User: The target is a Pseudomonas I78 family peptidase inhibitor.

Target sequence: MENCIDLTTSVQHLIGTRYVESVKAYILEMTGLMSVIGPNDISTMDIRTDRIYVDVDEAGNISRLRIG

Starting antibody Fv, with heavy (H:) and light (L:) chains each numbered sequentially: VH: QVQLQQSGPRLVRPSQTLSLTCAISGDSISTDNALWSWIRQSPSRGLEWLGRTYYNSKWQNDYAVSVKSRITVNPDTSRNQFTLQLNSVTPEDTALYYCARVLVEGGQPSFSALGYWGQGTLVTVSS VL: QSALTQPASVSGSPGQSITISCTGTSSDIGSFNYVNWYQQHPDKAPKVLLYEVDYRPSGVSSRFSGSKSGNTASLTISGLQAEDQADYHCSSLDGNLLTVFGGGTKLTVL

Predicted structure:
């Protein structure tokens, strides 16, 4: 069976677009994951396979989408 | 910038407890996106991750299976440090011990990459 | 008896590219993108070269690149330089999300 990385495929088109908080609901719907950690969110440091992080560059555009 | 300064005895006798301290400067042990680990290195085993401590509603730990029965990693928020205790040591525990913190890039953690390391403490277990 | 298998040594000449492999299982490298690479010079702590397969921390040369295929991750060093002579370690999370290291690779620049 395949790994959790494949779950970000449905949202990879967000790379390069500006991050807004409303995008979290879209990410949850498209990926089926349990939670989204945005660039300004506090998260627990347990490592999870059902949670996606949204990283942004210095301009506030989405640069990476990572399971963890 | 985060710096990690290690201290502790360099010689421990078999059956005793090895205790090391990692003092943190440049950031708080309680900072977000932090995960604090102990690692050791020996010629025969190379790098060996021992365990970590992190905050999730309370301080929690994960330990390597090989040492789980003998290890404790404790945060000390009042002194901004964390410690390693390894019980019942044998000469096989002789190694260069490091503390480390998870790498943070762009304000986000790397989950497991150890980006900040202490200077290392060579601990010899011998009679 | 490292959880991840690396070649014991690799050599190359200045200007060449070399690749160091790190082989795990379907439960770790095969399932997750948690592979990290470290460079370690004598008497110094390891330094992160790459994290999560192919991400390069600020300050690390673009000559270092990473990839994975199946259960094997690879570190490629292009434009080999004398100062690249060092030990190289891979790590990953195992199937229980605990950190494991490879046995290390000594790179000699000829």
């Amino acid at each position: 069976m395949e790994n959790c990385i494949d779950l970000t495929t449905s949202v990879q088109h967000l790379i390069g677009t500006r991050y807004v908080e409303s995008v979290k609901a879209y990410i949850l719907e498209m990926t089926g994951l349990m939670s989204v950690i945005g660039p300004n969110d506090i998260s627990t440091m347990d490592i999870r396979t059902d949670r996606i992080y949204v990283d942004v560059d210095e301009a506030g555009n989405i640069s990476r989408l990572r399971i963890g | 910038q985060v710096q990690l300064q290690q201290s502790g005895p360099r010689l421990v006798r078999p059956s005793q407890t090895l205790s090391l301290t990692c003092a943190i400067s440049g950031d708080s042990i309680s900072t977000d996106n932090a995960l604090w680990s102990w690692i050791r290195q020996s010629p025969s085993r190379g790098l060996e991750w021992l365990g970590r401590t992190y905050y999730n509603s309370k301080w929690q730990n994960d330990y390597a299976v090989s040492v789980k029965s003998r290890i404790t990693v404790n945060p000390d928020t009042s002194r901004n440090q964390f410690t390693l205790q390894l019980n019942s040591v044998t000469p096989e525990d002789t190694a260069l011990y490091y503390c480390a913190r998870v790498l943070v890039e762009g304000g986000q953690p790397s989950f497991s990459a150890l980006g900040y390391w202490g200077q290392g403490t060579l601990v010899t277990v011998s009679s | 008896q490292s959880a991840l298998t690396q070649p014991a040594s690799v050599s190359g000449s200045p200007g060449q590219s070399i690749t160091i492999s790190c082989t795990g299982t379907s439960s770790d490298i095969g399932s997750f993108n948690y592979v990290n690479w470290y460079q370690q010079h004598p008497d110094k702590a390891p330094k992160v070269l790459l994290y999560e397969v192919d991400y390069r921390p600020s300050g690390v040369s673009s000559r270092f690149s990473g990839s994975k295929s199946g259960n094997t991750a690879s570190l490629t060093i292009s434009g080999l330089q004398a100062e690249d002579q060092a030990d190289y370690h891979c790590s990953s999370l195992d199937g229980n999300l605990l950190t494991v290291f490879g046995g290390g690779t000594k790179l000699t620049v000829l």

Reply: All structures and effects described here are a model's predictions, unverified by measurement.

User: Does H:p.Gln108Glu improve complementarity with the target?

Reply: No, predicted binding worsens. In CDR-H3, H:Gln108 hydrogen-bonds to the backbone of target Gly38 and rests against Tyr53. The mutant has no reliable pose, but glutamate cannot donate a hydrogen bond as the amide does, which may explain the loss.

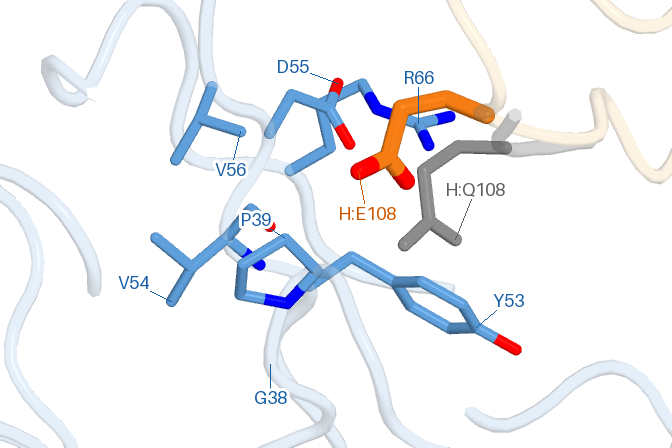
H:p.Gln108Glu overlaid on the parent pose near target Gly38, Pro39 and Tyr53, with the old side chain gray, the new one orange and target residues blue. Here and below, any dashes link polar atoms that lie close in one sampled model; the text follows the consensus of the predictions, so the two can differ.

User: If L:p.Ser31Ile were made, would binding suffer?

Reply: No, binding is predicted to improve, and this mutant becomes the parent sequence. In CDR-L1, serine grazes target Asn3 and Cys4, whereas isoleucine grazes Ile5. Such faint contacts explain little, but neighboring L:Phe32 gains packing against target Ile67, so the benefit may be indirect.

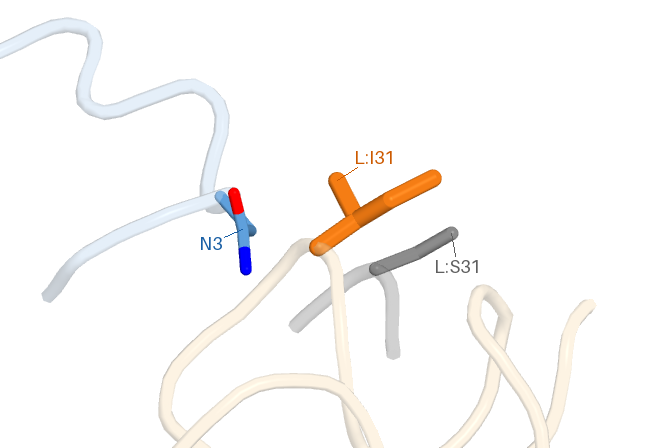
L:p.Ser31Ile beside target Asn3.

User: Is the mutant with H:p.Phe111Tyr and L:p.Tyr55Asp predicted to bind more strongly?

Reply: No, it is predicted to bind far more weakly. H:Phe111 in CDR-H3 sits against target Tyr53, Arg66, Ile67 and Gly68, while L:Tyr55 in CDR-L2 lies against target Arg64. The mutant cannot be placed confidently. Burying a hydroxyl or losing the ring beside Arg64 could each be responsible.

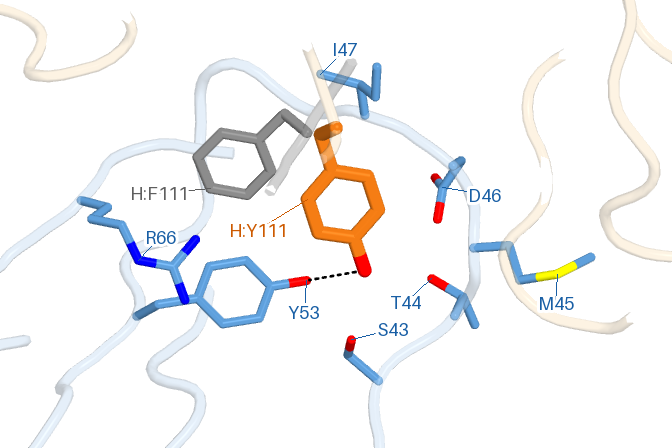
H:p.Phe111Tyr among target Met45, Ile47, Tyr53 and Arg66.

User: Does H:p.Phe111Arg improve the fit?

Reply: No, modelled binding worsens sharply. No dependable pose shows what replaces the ring's contacts, but a site that holds phenylalanine probably has trouble burying a charge, especially near target Arg66.

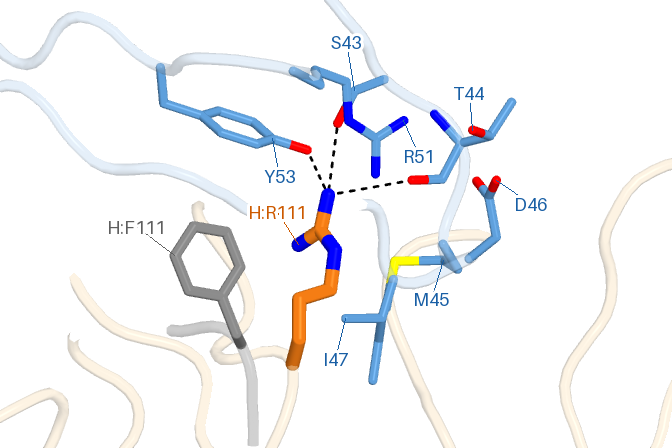
H:p.Phe111Arg among target Met45, Ile47, Arg51 and Tyr53.

User: Would binding suffer with L:p.Phe32Gly?

Reply: Yes, it is expected to suffer greatly. L:Phe32 in CDR-L1 presses against target Thr49 and Ile67. The mutant's pose is uncertain, but glycine removes that packing surface and may also loosen the loop.

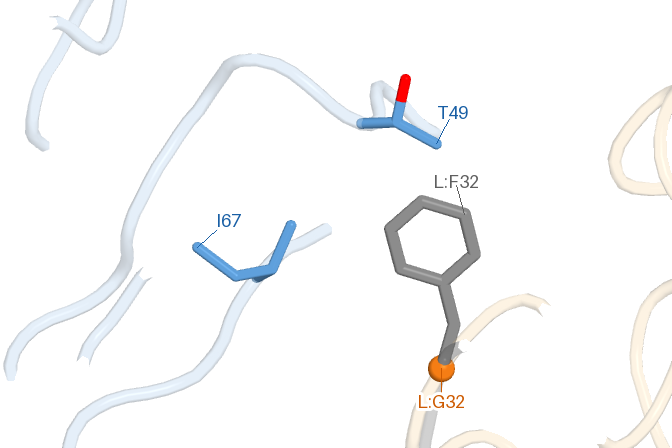
L:p.Phe32Gly overlaid on the parent pose beside target Thr49 and Ile67.

User: Is the L:p.Phe32His mutant predicted to bind more strongly?

Reply: No, its predicted binding is much weaker, with no reliable pose. Histidine keeps a ring, but a smaller, more polar one, suggesting that target Thr49 and Ile67 prefer a hydrophobic partner.

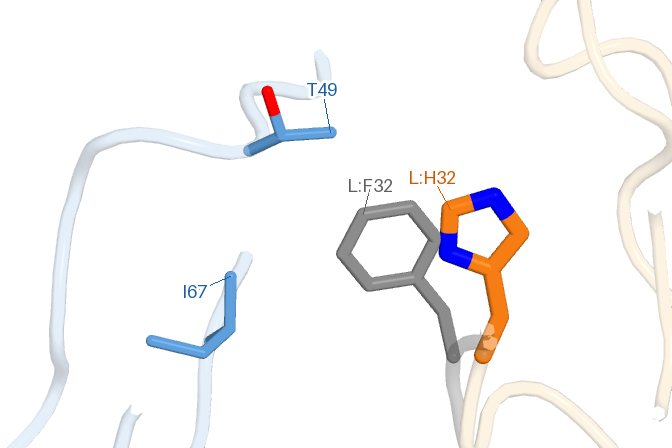
L:p.Phe32His beside target Thr49 and Ile67.

User: Do H:p.Gln108Trp and L:p.Glu52Tyr together improve complementarity?

Reply: No, computed binding worsens. In the parent sequence, H:Gln108 bonds to target Gly38, while L:Glu52 in CDR-L2 makes a backbone hydrogen bond with target Arg64 and a salt bridge with Arg66. Bulky rings could disturb either polar site, but the pose is uncertain and the edits cannot be separated.

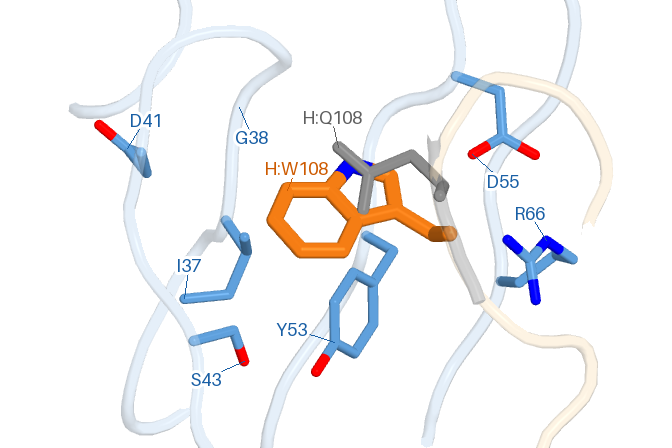
H:p.Gln108Trp near target Gly38, Asp41 and Tyr53.

User: If H:p.Asn33Leu and H:p.Ser110Ile were made, would binding suffer?

Reply: No, predicted binding improves greatly, and both edits join the parent sequence. In CDR-H1, H:Asn33 brushes target Ser43 and Met45, and leucine brushes only Met45. In CDR-H3, H:Ser110 hardly reaches target Arg66, whereas isoleucine packs against it, plausibly along its hydrocarbon stem.

Nearby, H:Gln108 gains a hydrogen bond to the backbone of target Asp41, and H:Asn56 meets target Asp46. H:Phe111 trades target Arg66 and Ile67 for Met45, and L:Phe32 also loses Ile67. The loops may settle better overall, though neither edit can take the credit alone.

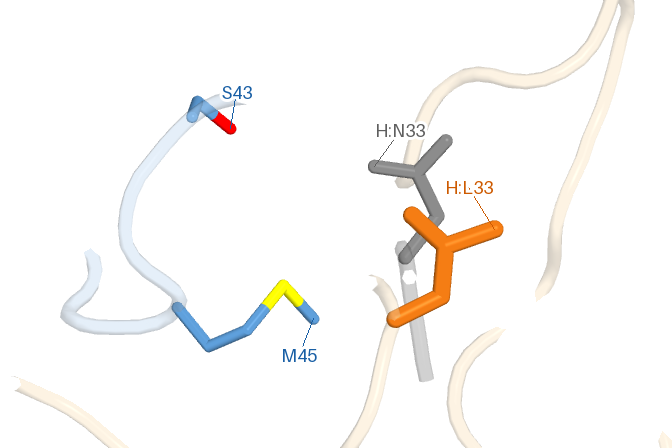
H:p.Asn33Leu beside target Ser43 and Met45.

User: Is the mutant with H:p.Pro109Glu and L:p.Phe32Gln predicted to bind more strongly?

Reply: No, it is predicted to bind far more weakly. H:Pro109 in CDR-H3 nestles against target Met45 and Tyr53 and makes a backbone hydrogen bond with Arg66, while L:Phe32 covers target Thr49. No trustworthy pose emerges. Both edits put polar groups at packing sites, and losing proline may also relax the loop.

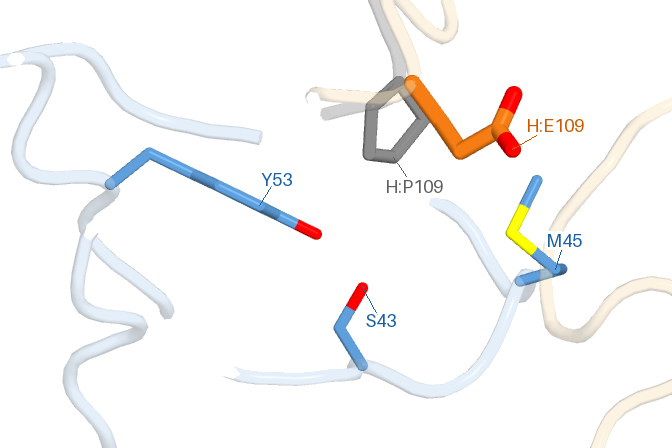
H:p.Pro109Glu overlaid on the parent pose near target Ser43, Met45 and Tyr53.

User: Do H:p.Leu35Lys and L:p.Glu52Tyr improve the fit?

Reply: No, modelled binding worsens. In CDR-H1, lysine keeps leucine's packing against target Met45 and adds a hydrogen bond to its backbone. L:Tyr52 exchanges glutamate's bond with target Arg64 for packing against Arg66 and Ile67 and a bond to the Ile67 backbone.

Other contacts form too, but in CDR-H2, H:Tyr54 loses target Asp46, and H:Asn56 loses both Thr44 and Asp46. Those losses, or the cost of burying lysine, may outweigh the new bonds.

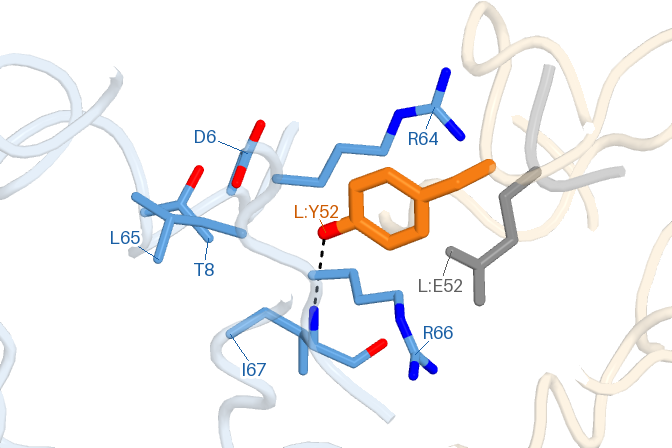
L:p.Glu52Tyr near target Arg64, Arg66 and Ile67.

User: Would binding suffer with H:p.Gln108Leu and L:p.Phe32Tyr?

Reply: Yes, it is expected to suffer badly. H:Gln108 now bonds to the target backbone at Gly38, Pro39 and Asp41, which leucine's side chain cannot do. Tyrosine adds a hydroxyl to the ring beside target Thr49. Either change could matter, and the mutant's pose is unresolved.

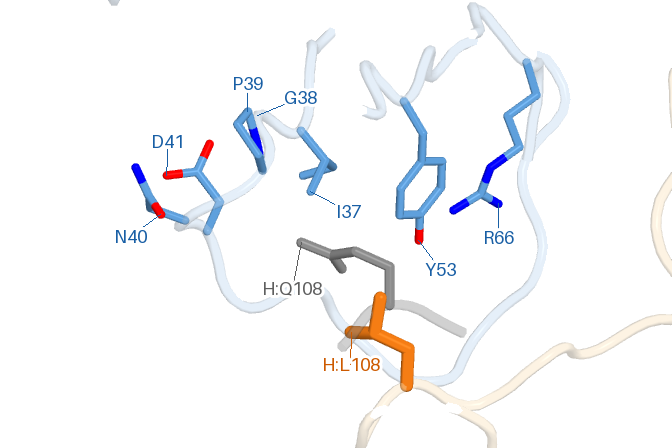
H:p.Gln108Leu near target Gly38, Pro39, Asp41 and Tyr53.

User: Is the L:p.Tyr34Ile mutant predicted to bind more strongly?

Reply: No, its predicted binding is far weaker. L:Tyr34 in CDR-L1 hydrogen-bonds to the backbone of target Ile67. The mutant lacks a reliable pose, but isoleucine is shorter and has no side-chain donor, so that bond is presumably lost.

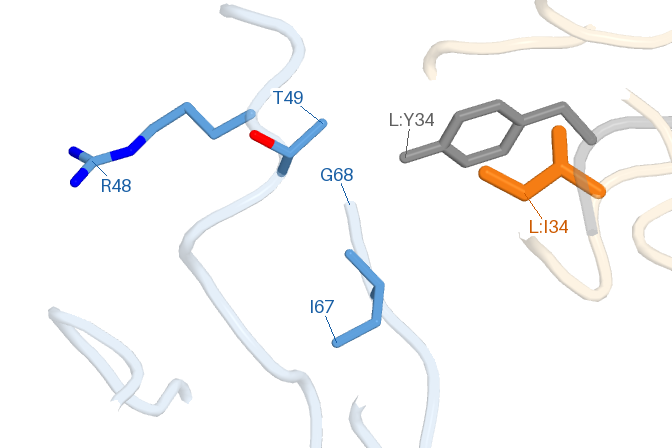
L:p.Tyr34Ile near target Thr49, Ile67 and Gly68.

User: Does H:p.Phe111Leu improve complementarity?

Reply: No, computed binding is about unchanged, so the parent sequence keeps phenylalanine. Its ring contacts target Met45, Ile47, Tyr53 and Gly68, while leucine retains Met45 and Ile47. H:Gln108 also loses target Tyr53, and L:Tyr34 its bond to Ile67; the contacts do not explain why this costs so little. Still, given arginine's result, hydrophobicity seems more important here than aromaticity.

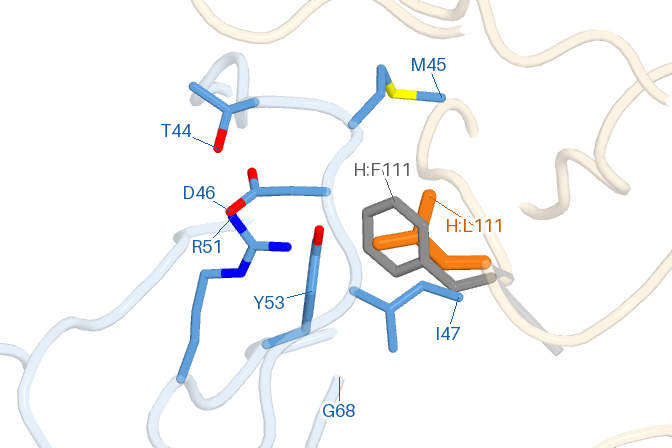
H:p.Phe111Leu among target Met45, Ile47, Tyr53 and Gly68.

User: If L:p.Glu52Gly were made, would binding suffer?

Reply: Yes, predicted binding suffers greatly. Glutamate makes a backbone hydrogen bond with target Arg64, whereas glycine holds no stable contact, and H:Asn56 loses target Asp46. Removing a negative charge near the target's arginines, or making the loop more flexible, may contribute.

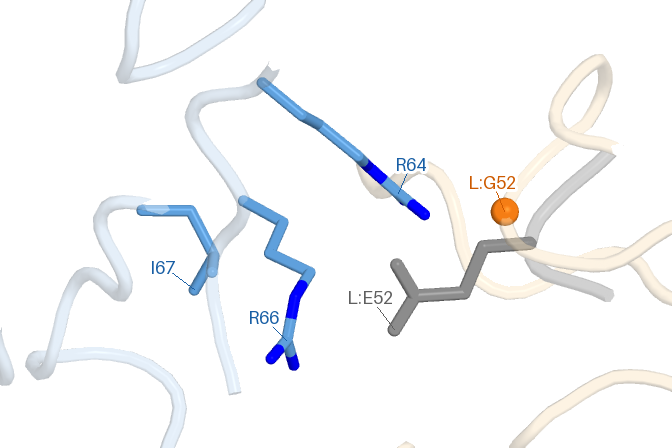
L:p.Glu52Gly near target Arg64, Arg66 and Ile67.

User: Is the L:p.Tyr34Trp mutant predicted to bind more strongly?

Reply: Yes, it is predicted to bind more strongly and becomes the parent sequence. Tryptophan keeps tyrosine's hydrogen bond to the backbone of target Ile67 and also packs against that residue. L:Phe32 regains Ile67, while L:Leu97 loses target Thr49. Unlike isoleucine, the indole offers both a donor and a broad surface, which probably suits this site.

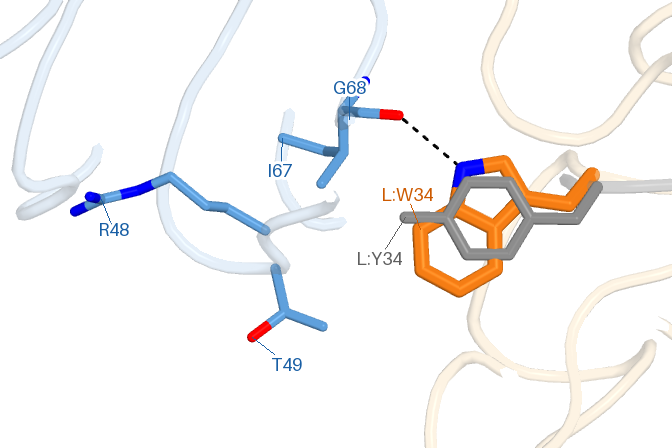
L:p.Tyr34Trp near target Thr49, Ile67 and Gly68.

User: Which design ranks best overall?

Reply: The one carrying H:p.Asn33Leu, H:p.Ser110Ile, L:p.Ser31Ile and L:p.Tyr34Trp. Its interface is confidently modelled, and its predicted binding is far better than the starting design's.

Final sequence: VH: QVQLQQSGPRLVRPSQTLSLTCAISGDSISTDLALWSWIRQSPSRGLEWLGRTYYNSKWQNDYAVSVKSRITVNPDTSRNQFTLQLNSVTPEDTALYYCARVLVEGGQPIFSALGYWGQGTLVTVSS VL: QSALTQPASVSGSPGQSITISCTGTSSDIGIFNWVNWYQQHPDKAPKVLLYEVDYRPSGVSSRFSGSKSGNTASLTISGLQAEDQADYHCSSLDGNLLTVFGGGTKLTVL

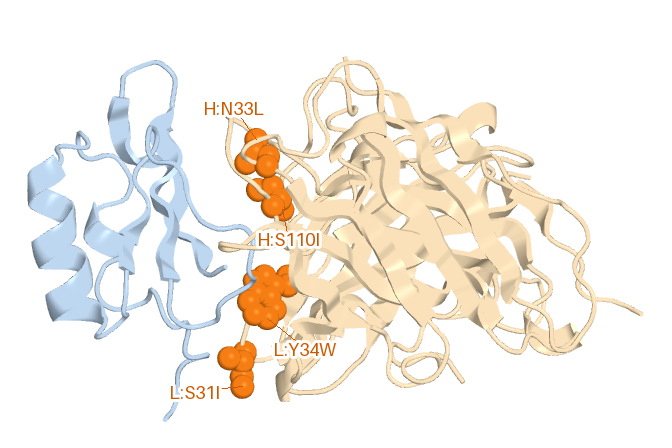
The final complex, with the target pale blue, the binder pale orange and side chains that differ from the start as orange spheres.

User: What does this target want from a binder?

Reply: The predictions favor hydrophobic packing combined with hydrogen bonds to the target's backbone. H:Leu35, H:Pro109 and H:Phe111 gather around target Met45, with leucine tolerated at H:111, while L:Leu93 and L:Leu97 meet target Ile47. The target's Gly38 to Asp41 loop favors glutamine at H:108. Around target Thr49 and Ile67, the preference is phenylalanine at L:32 and an aromatic donor, preferably tryptophan, at L:34.

They also favor isoleucine at L:31, H:Leu33 paired with H:Ile110, and keeping L:Glu52, although it is not among the final design's main contacts. They disfavor charge at H:108 or H:111, polar replacements at packing sites, and glycine at L:32 or L:52.